The binder covered a mostly helical surface of its target, an HD domain-containing protein, where nonpolar side chains lay among charged ones and a few loop residues. The binder was a 67-residue minibinder that met this surface with two helices. All structures and outcomes here were predicted by computation, and none was measured experimentally.

Target sequence: MGSLMSKIHDEEREAEELNRRTARPLLTRIAATREAGTVRRCHIVPHHGQYNIAQHSYGAVSLLLLLHPHPSLNLIKAVQWHDCAERWLGDIPAPAKWTHSELGKVYEEAERRVLATLGLLPGLLPDEEDWLKAVDTLELWLWCREEEALGNEAVTAMRRACEAVTEKRGLEGSLPEPVRAFYVAAKHQPHRRLSDFFEEVVRDGLGEAAT

Starting binder sequence: MSKKYKKKTEKIAKSVLDQIVEAFEEYLDNADDPDSDYDADLENLQNQISDIIYRLIIELEKAKKKS

Predicted starting complex, target first:
Amino acid sequence: MGSLMSKIHDEEREAEELNRRTARPLLTRIAATREAGTVRRCHIVPHHGQYNIAQHSYGAVSLLLLLHPHPSLNLIKAVQWHDCAERWLGDIPAPAKWTHSELGKVYEEAERRVLATLGLLPGLLPDEEDWLKAVDTLELWLWCREEEALGNEAVTAMRRACEAVTEKRGLEGSLPEPVRAFYVAAKHQPHRRLSDFFEEVVRDGLGEAAT
Amino acid sequence: MSKKYKKKTEKIAKSVLDQIVEAFEEYLDNADDPDSDYDADLENLQNQISDIIYRLIIELEKAKKKS
Repeated sequence: MGSLMSKIHDEEREAEELNRRTARPLLTRIAATREAGTVRRCHIVPHHGQYNIAQHSYGAVSLLLLLHPHPSLNLIKAVQWHDCAERWLGDIPAPAKWTHSELGKVYEEAERRVLATLGLLPGLLPDEEDWLKAVDTLELWLWCREEEALGNEAVTAMRRACEAVTEKRGLEGSLPEPVRAFYVAAKHQPHRRLSDFFEEVVRDGLGEAAT
Repeated sequence: MSKKYKKKTEKIAKSVLDQIVEAFEEYLDNADDPDSDYDADLENLQNQISDIIYRLIIELEKAKKKS
């Protein structure tokens, strides 16, 4: 009976213990996280501007904070740092991971060990894992739509892959409802940049639309 | 699919994981060395891990052929 609290927090406890046993000194961990943010994303695909882990992580955390009614601090940290290991482990081409599920499992466990060494390993509840995966995919999906709105057709396949993954999670019941609702509403509307809104606001603020 | 194939691939995967983690921890140990070439050390780590993963892919293909 008294251990029911520990069952609710088992993943948090396990991650905290691994962090404590393996984590490097704080100065090393601070330096490492600053370096991890500079890693380029989607570098094989031509695109506008920069897209790195720091930008992706900011975007994913922003989505979490806007969509989740009450995110835990541990979930916020997890979303912020989930890609930090990529600097050292690199990226595995998706076709290789699709062909060999064992490769994906090894890579995932290596990511956990690297994050633990940096004191960043999150201990997430199952619904928090669902949130992490959801906002991670949604951030990339929005980025692809932004690139397409600028005329970049090279990201279209990646956008469709994000949609397939998100919709699969919806069918499986692992897609958080606020994410599903936003996705459905946004998917059926053309993407608009904030600058599009500024032009409307300026026109409306100066009286009537010119045309 | 077979128990032999699954057990063999799990052994290979575990060995590869240990190699990756050891390479990363050695890299971090060297980062405190004032004589280390930090940029070269990072490049060497990335090449090490790439080679380890490439060898894993080869071993998985070999195990698949035998099954």

Each trial made one substitution in the best design so far and was compared with that design. Substitutions were carried forward only where stated.

The first trial, p.Leu28Ser, replaced a helix 1 leucine that lay against target Arg24. The variant underperformed in silico. Its binding pose was uncertain, so contacts could not explain the result, though serine offers less nonpolar surface and supports a helix less well.

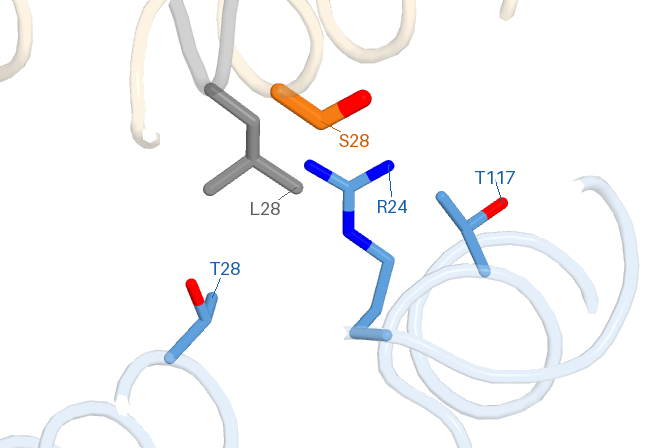
Binder p.Leu28Ser near target Arg24, Thr28 and Thr117, with the old side chain gray, the new one orange and target residues blue. Throughout, dashed lines are the polar contacts of just the one model drawn; the text follows the consensus of the predictions, so the two can differ.

In helix 2, p.Leu56Glu changed a residue that rested on target Leu103 and Val106. This design underperformed in silico. Glu56 made no consistent contact, probably because a charged group was poorly suited to that nonpolar patch.

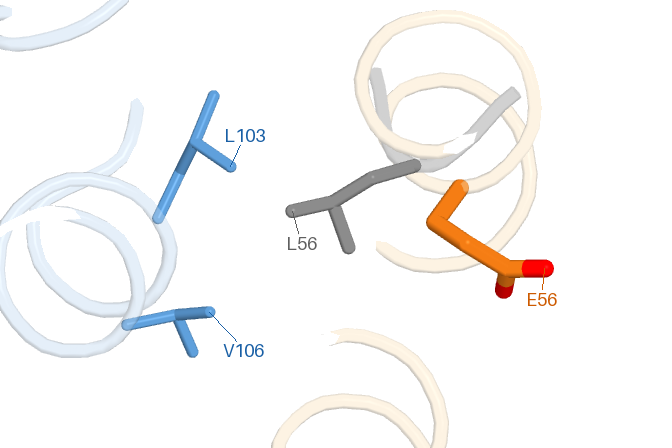
Binder p.Leu56Glu beside target Leu103 and Val106.

Leu17, in helix 1, touched target Glu109 and Ala110. With p.Leu17Arg, the binder underperformed in silico. Arginine lay against target Val106 and Glu109, but left Ala110 and formed no salt bridge. The site seemed to prefer a compact nonpolar group despite the nearby acid.

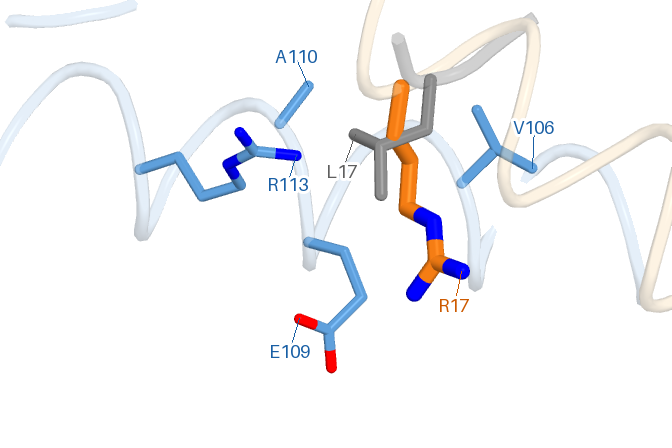
Binder p.Leu17Arg with target Val106, Glu109, Ala110 and Arg113.

The substitution p.Ile57Asn removed a helix 2 isoleucine that contacted target Leu103. Performance in silico was about the same. Asparagine only grazed target His100 and Leu103, while binder Phe24 gained target Leu118 and binder Leu42 gained target Trp88. Close packing at position 57 appeared dispensable.

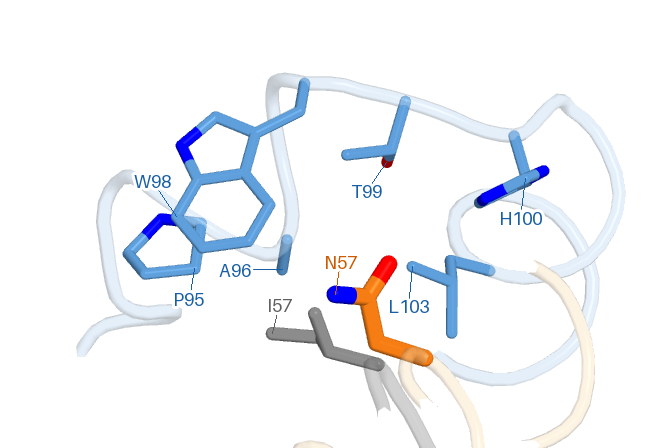
Binder p.Ile57Asn near target Thr99, His100 and Leu103.

Asp29, in helix 1, formed a salt bridge with target Arg24 before p.Asp29Ala. The variant held level in silico. Alanine had no lasting contact, and binder Glu25 and Leu28 also lost Arg24. New contacts may have compensated: binder Leu17, Asp18 and Ile20 engaged target Val106, Arg113 and Ala110, respectively.

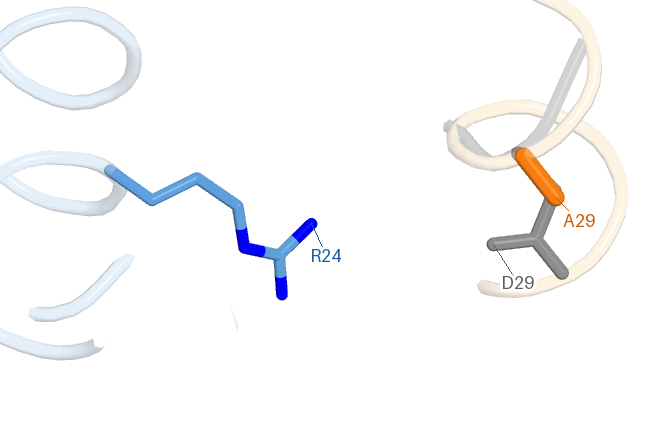
Binder p.Asp29Ala beside target Arg24.

Next, p.Phe24Leu replaced a helix 1 ring that met target Trp88, Val114 and Thr117. The result underperformed in silico. No reliable pose emerged, but leucine may have been too small to span those residues.

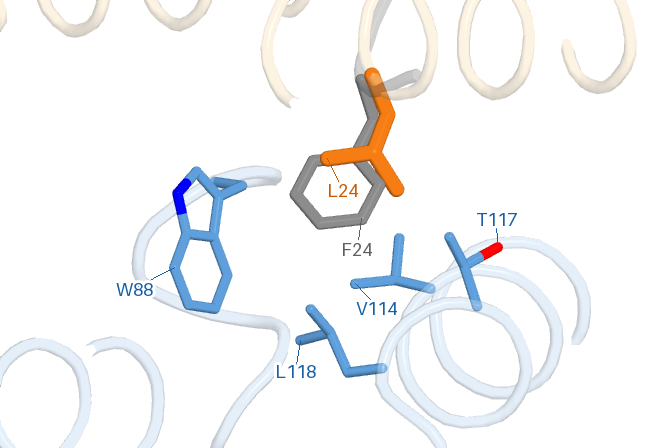
Binder p.Phe24Leu with target Trp88, Val114, Thr117 and Leu118.

One helical turn along, p.Tyr27Lys altered a residue that also leaned on target Trp88. It underperformed in silico by a wide margin. The complex could not be modelled with confidence; plausibly, a flexible, charged chain was a poor substitute for a ring against tryptophan.

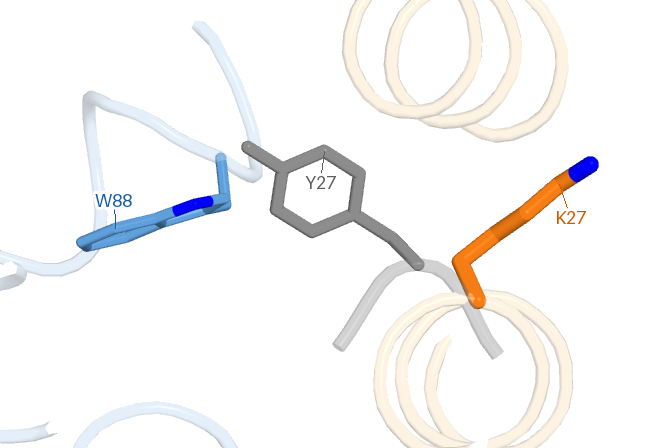
Binder p.Tyr27Lys beside target Trp88.

Late in helix 2, Leu60 touched target His100 and Glu102. The p.Leu60Ile variant performed comparably in silico. Isoleucine kept Glu102 and binder Ile57 picked up His100, which may have offset the altered shape.

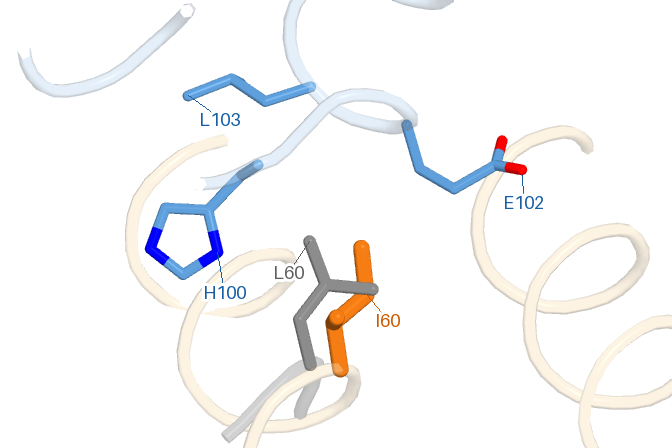
Binder p.Leu60Ile with target His100, Glu102 and Leu103.

The substitution p.Val16Ala shortened a helix 1 side chain that only brushed target Val106. It outperformed the best design so far in silico and was carried forward. Alanine made no persistent contact, although binder Phe24 gained target Leu118. The benefit was probably indirect, perhaps because alanine favors a helix more than the β-branched valine does.

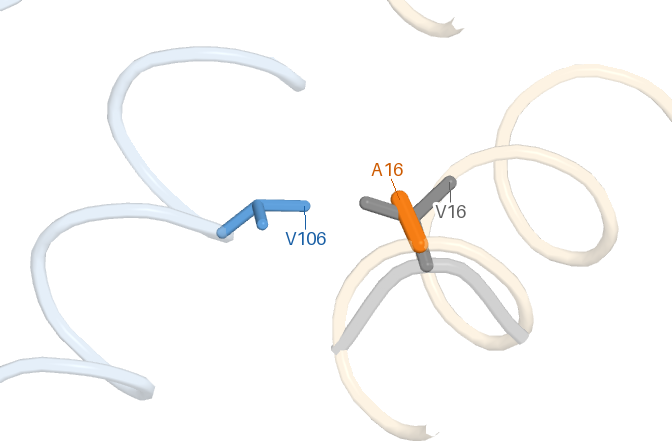
Binder p.Val16Ala near target Val106.

Val21, also in helix 1, lay against target Arg113. The design with p.Val21Met outperformed its parent in silico and became the best design so far. Methionine kept Arg113 and reached target Val114, while binder Glu25 gained a salt bridge to target Arg24. The longer chain likely filled nonpolar space that valine could not.

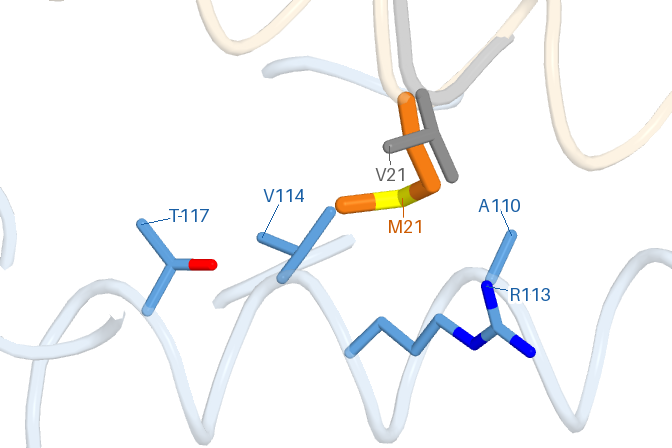
Binder p.Val21Met with target Ala110, Arg113, Val114 and Thr117.

With p.Ile57Leu, the helix 2 residue touching target Leu103 was varied again. Performance in silico was essentially unchanged. Leucine contacted both target His100 and Leu103. Together with the asparagine result, this suggested a tolerant position where extra contact brought little.

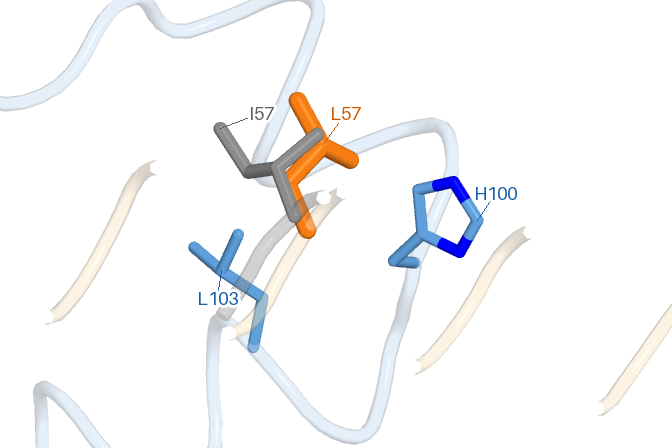
Binder p.Ile57Leu beside target His100 and Leu103.

Early in helix 1, p.Ala13Met replaced an alanine that scarcely reached target Val106. This variant outperformed the best design so far in silico and took its place. Methionine lay across target Glu102, Lys105 and Val106, and binder Glu25 gained a backbone hydrogen bond with target Arg24. The flexible chain probably extended the interface over the valine and the hydrocarbon stems of its charged neighbors.

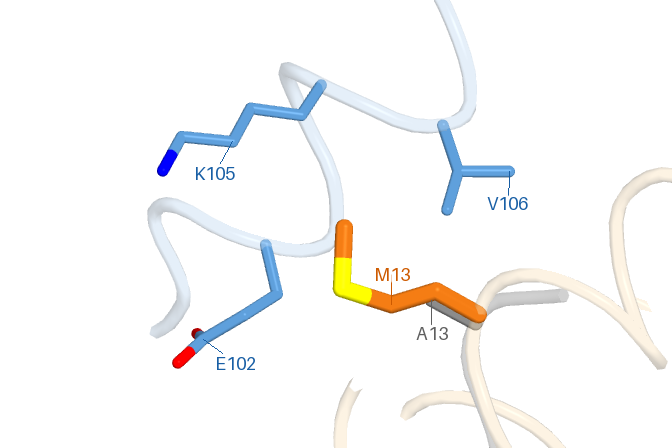
Binder p.Ala13Met with target Glu102, Lys105 and Val106.

By then, Leu17 contacted target Glu109, Ala110 and Arg113. The p.Leu17Val design roughly matched its parent in silico. Valine traded Ala110 for target Val106; binder Ile20 took up Ala110, binder Asp18 formed a salt bridge with Arg113, and binder Tyr38 lost its hydrogen bond to target Glu35. Unlike arginine, a smaller nonpolar residue seemed easy to accommodate.

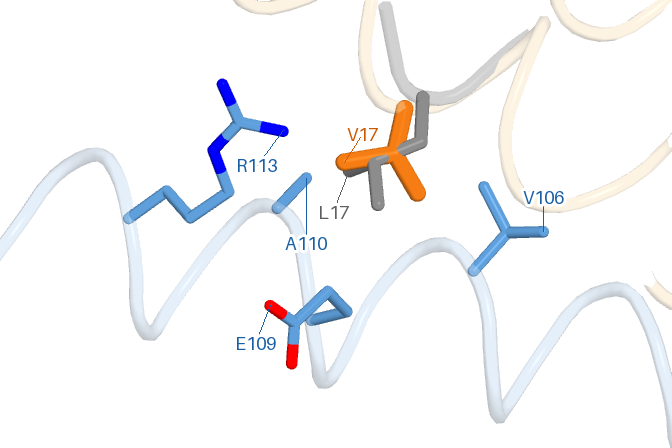
Binder p.Leu17Val with target Val106, Glu109, Ala110 and Arg113.

The substitution p.Met13Phe changed the methionine spanning target Glu102, Lys105 and Val106. In silico, it underperformed. The ring kept Glu102 and Val106 but missed Lys105, and binder Leu60 lost Glu102. New contacts of binder Ile20 with target Ala110 and binder Leu42 with target Trp88 evidently did not compensate. A rigid ring may have followed this surface less well than methionine.

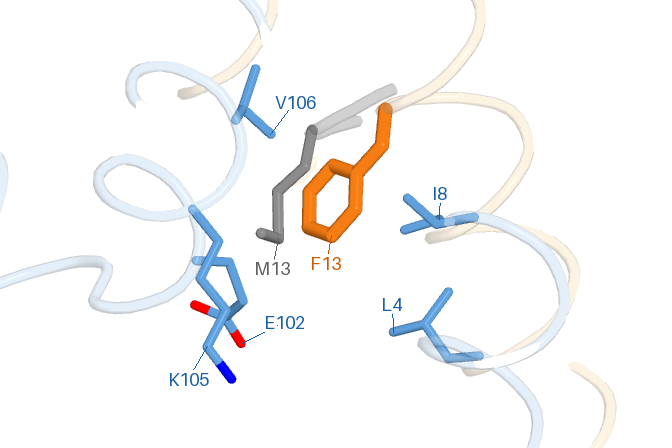
Binder p.Met13Phe with target Glu102, Lys105 and Val106.

In the middle of helix 2, p.Ile49Val trimmed a side chain resting on target Leu89. It made no appreciable difference in silico. Valine still reached Leu89, and binder Ile57 gained target His100, so the smaller nonpolar group apparently sufficed.

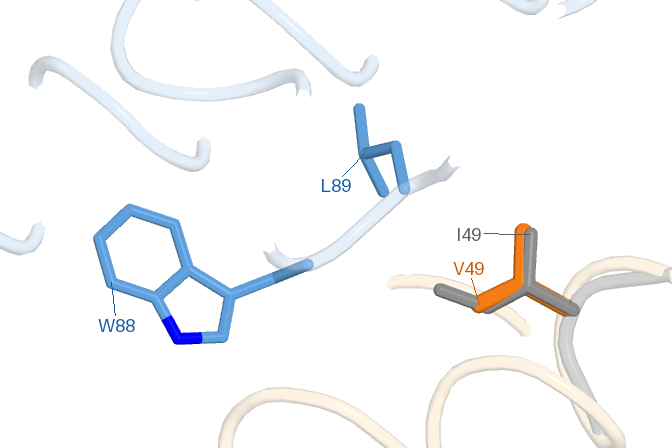
Binder p.Ile49Val beside target Trp88 and Leu89.

Asn30, in helix 1, had no regular contact with the target. Introducing p.Asn30Asp left performance in silico much as it was. Aspartate also stayed clear, which probably explained the tolerance, although binder Asp32 gained a salt bridge to target Arg24 and binder Leu42 met target Trp88.

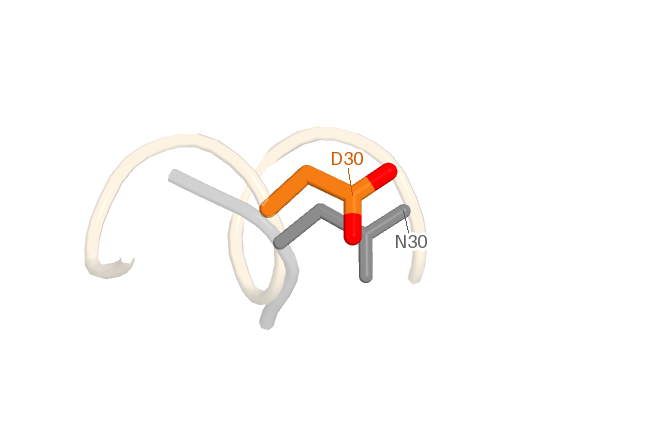
Binder p.Asn30Asp, with no target residue close enough to be drawn.

The substitution p.Glu25Lys reversed the charge of a helix 1 residue that held target Arg24 through a salt bridge and a backbone hydrogen bond. The variant was on a par with the best design so far in silico. Lysine made no stable contact, and binder Leu28 and Asp29 lost Arg24 as well. That loop arginine therefore seemed to contribute little to predicted binding.

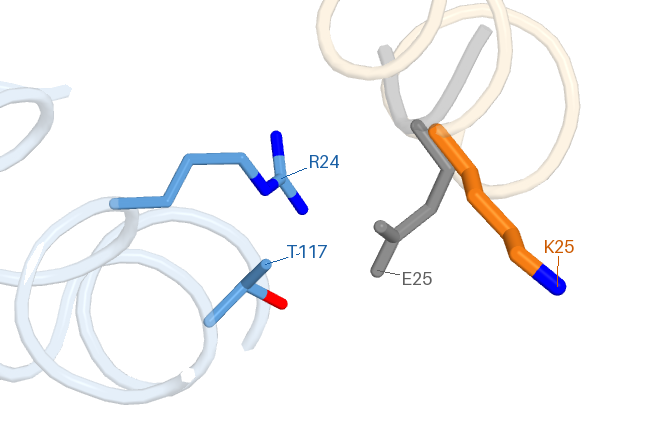
Binder p.Glu25Lys near target Arg24 and Thr117.

The overall best design carried p.Ala13Met, p.Val16Ala and p.Val21Met, all in helix 1. It far outperformed the starting binder in silico, and its interface was predicted with confidence.

Final binder sequence: MSKKYKKKTEKIMKSALDQIMEAFEEYLDNADDPDSDYDADLENLQNQISDIIYRLIIELEKAKKKS

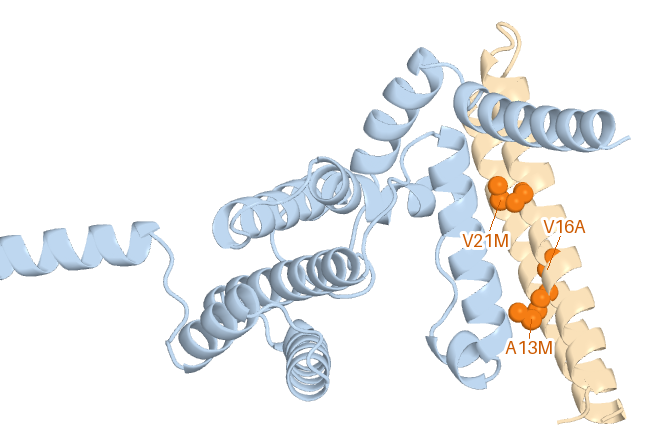
The whole final complex, with the target pale blue, the binder pale orange and side chains that differ from the start as orange spheres.

Overall, the predictions favored aromatic residues at binder positions 24 and 27 against target Trp88, and leucine at position 56 on target Leu103 and Val106. They favored long, flexible methionines at position 13, over target Glu102, Lys105 and Val106, and at position 21, over target Arg113 and Val114. Position 17 suited leucine or valine, and position 16 suited alanine. Leucine was also preferred to serine at position 28, though its contact with target Arg24 could be lost elsewhere without penalty.

Binder positions 49 and 60 accepted similar nonpolar residues, and position 57 even accepted asparagine. Binder Tyr38, Leu45, Gln46, Ile53 and Glu61 contacted the target but went untested. Salt bridges to target Arg24 appeared optional. The predictions argued against charged replacements at binder positions 17, 27 and 56, smaller side chains at 24 and 28, and a rigid ring at 13.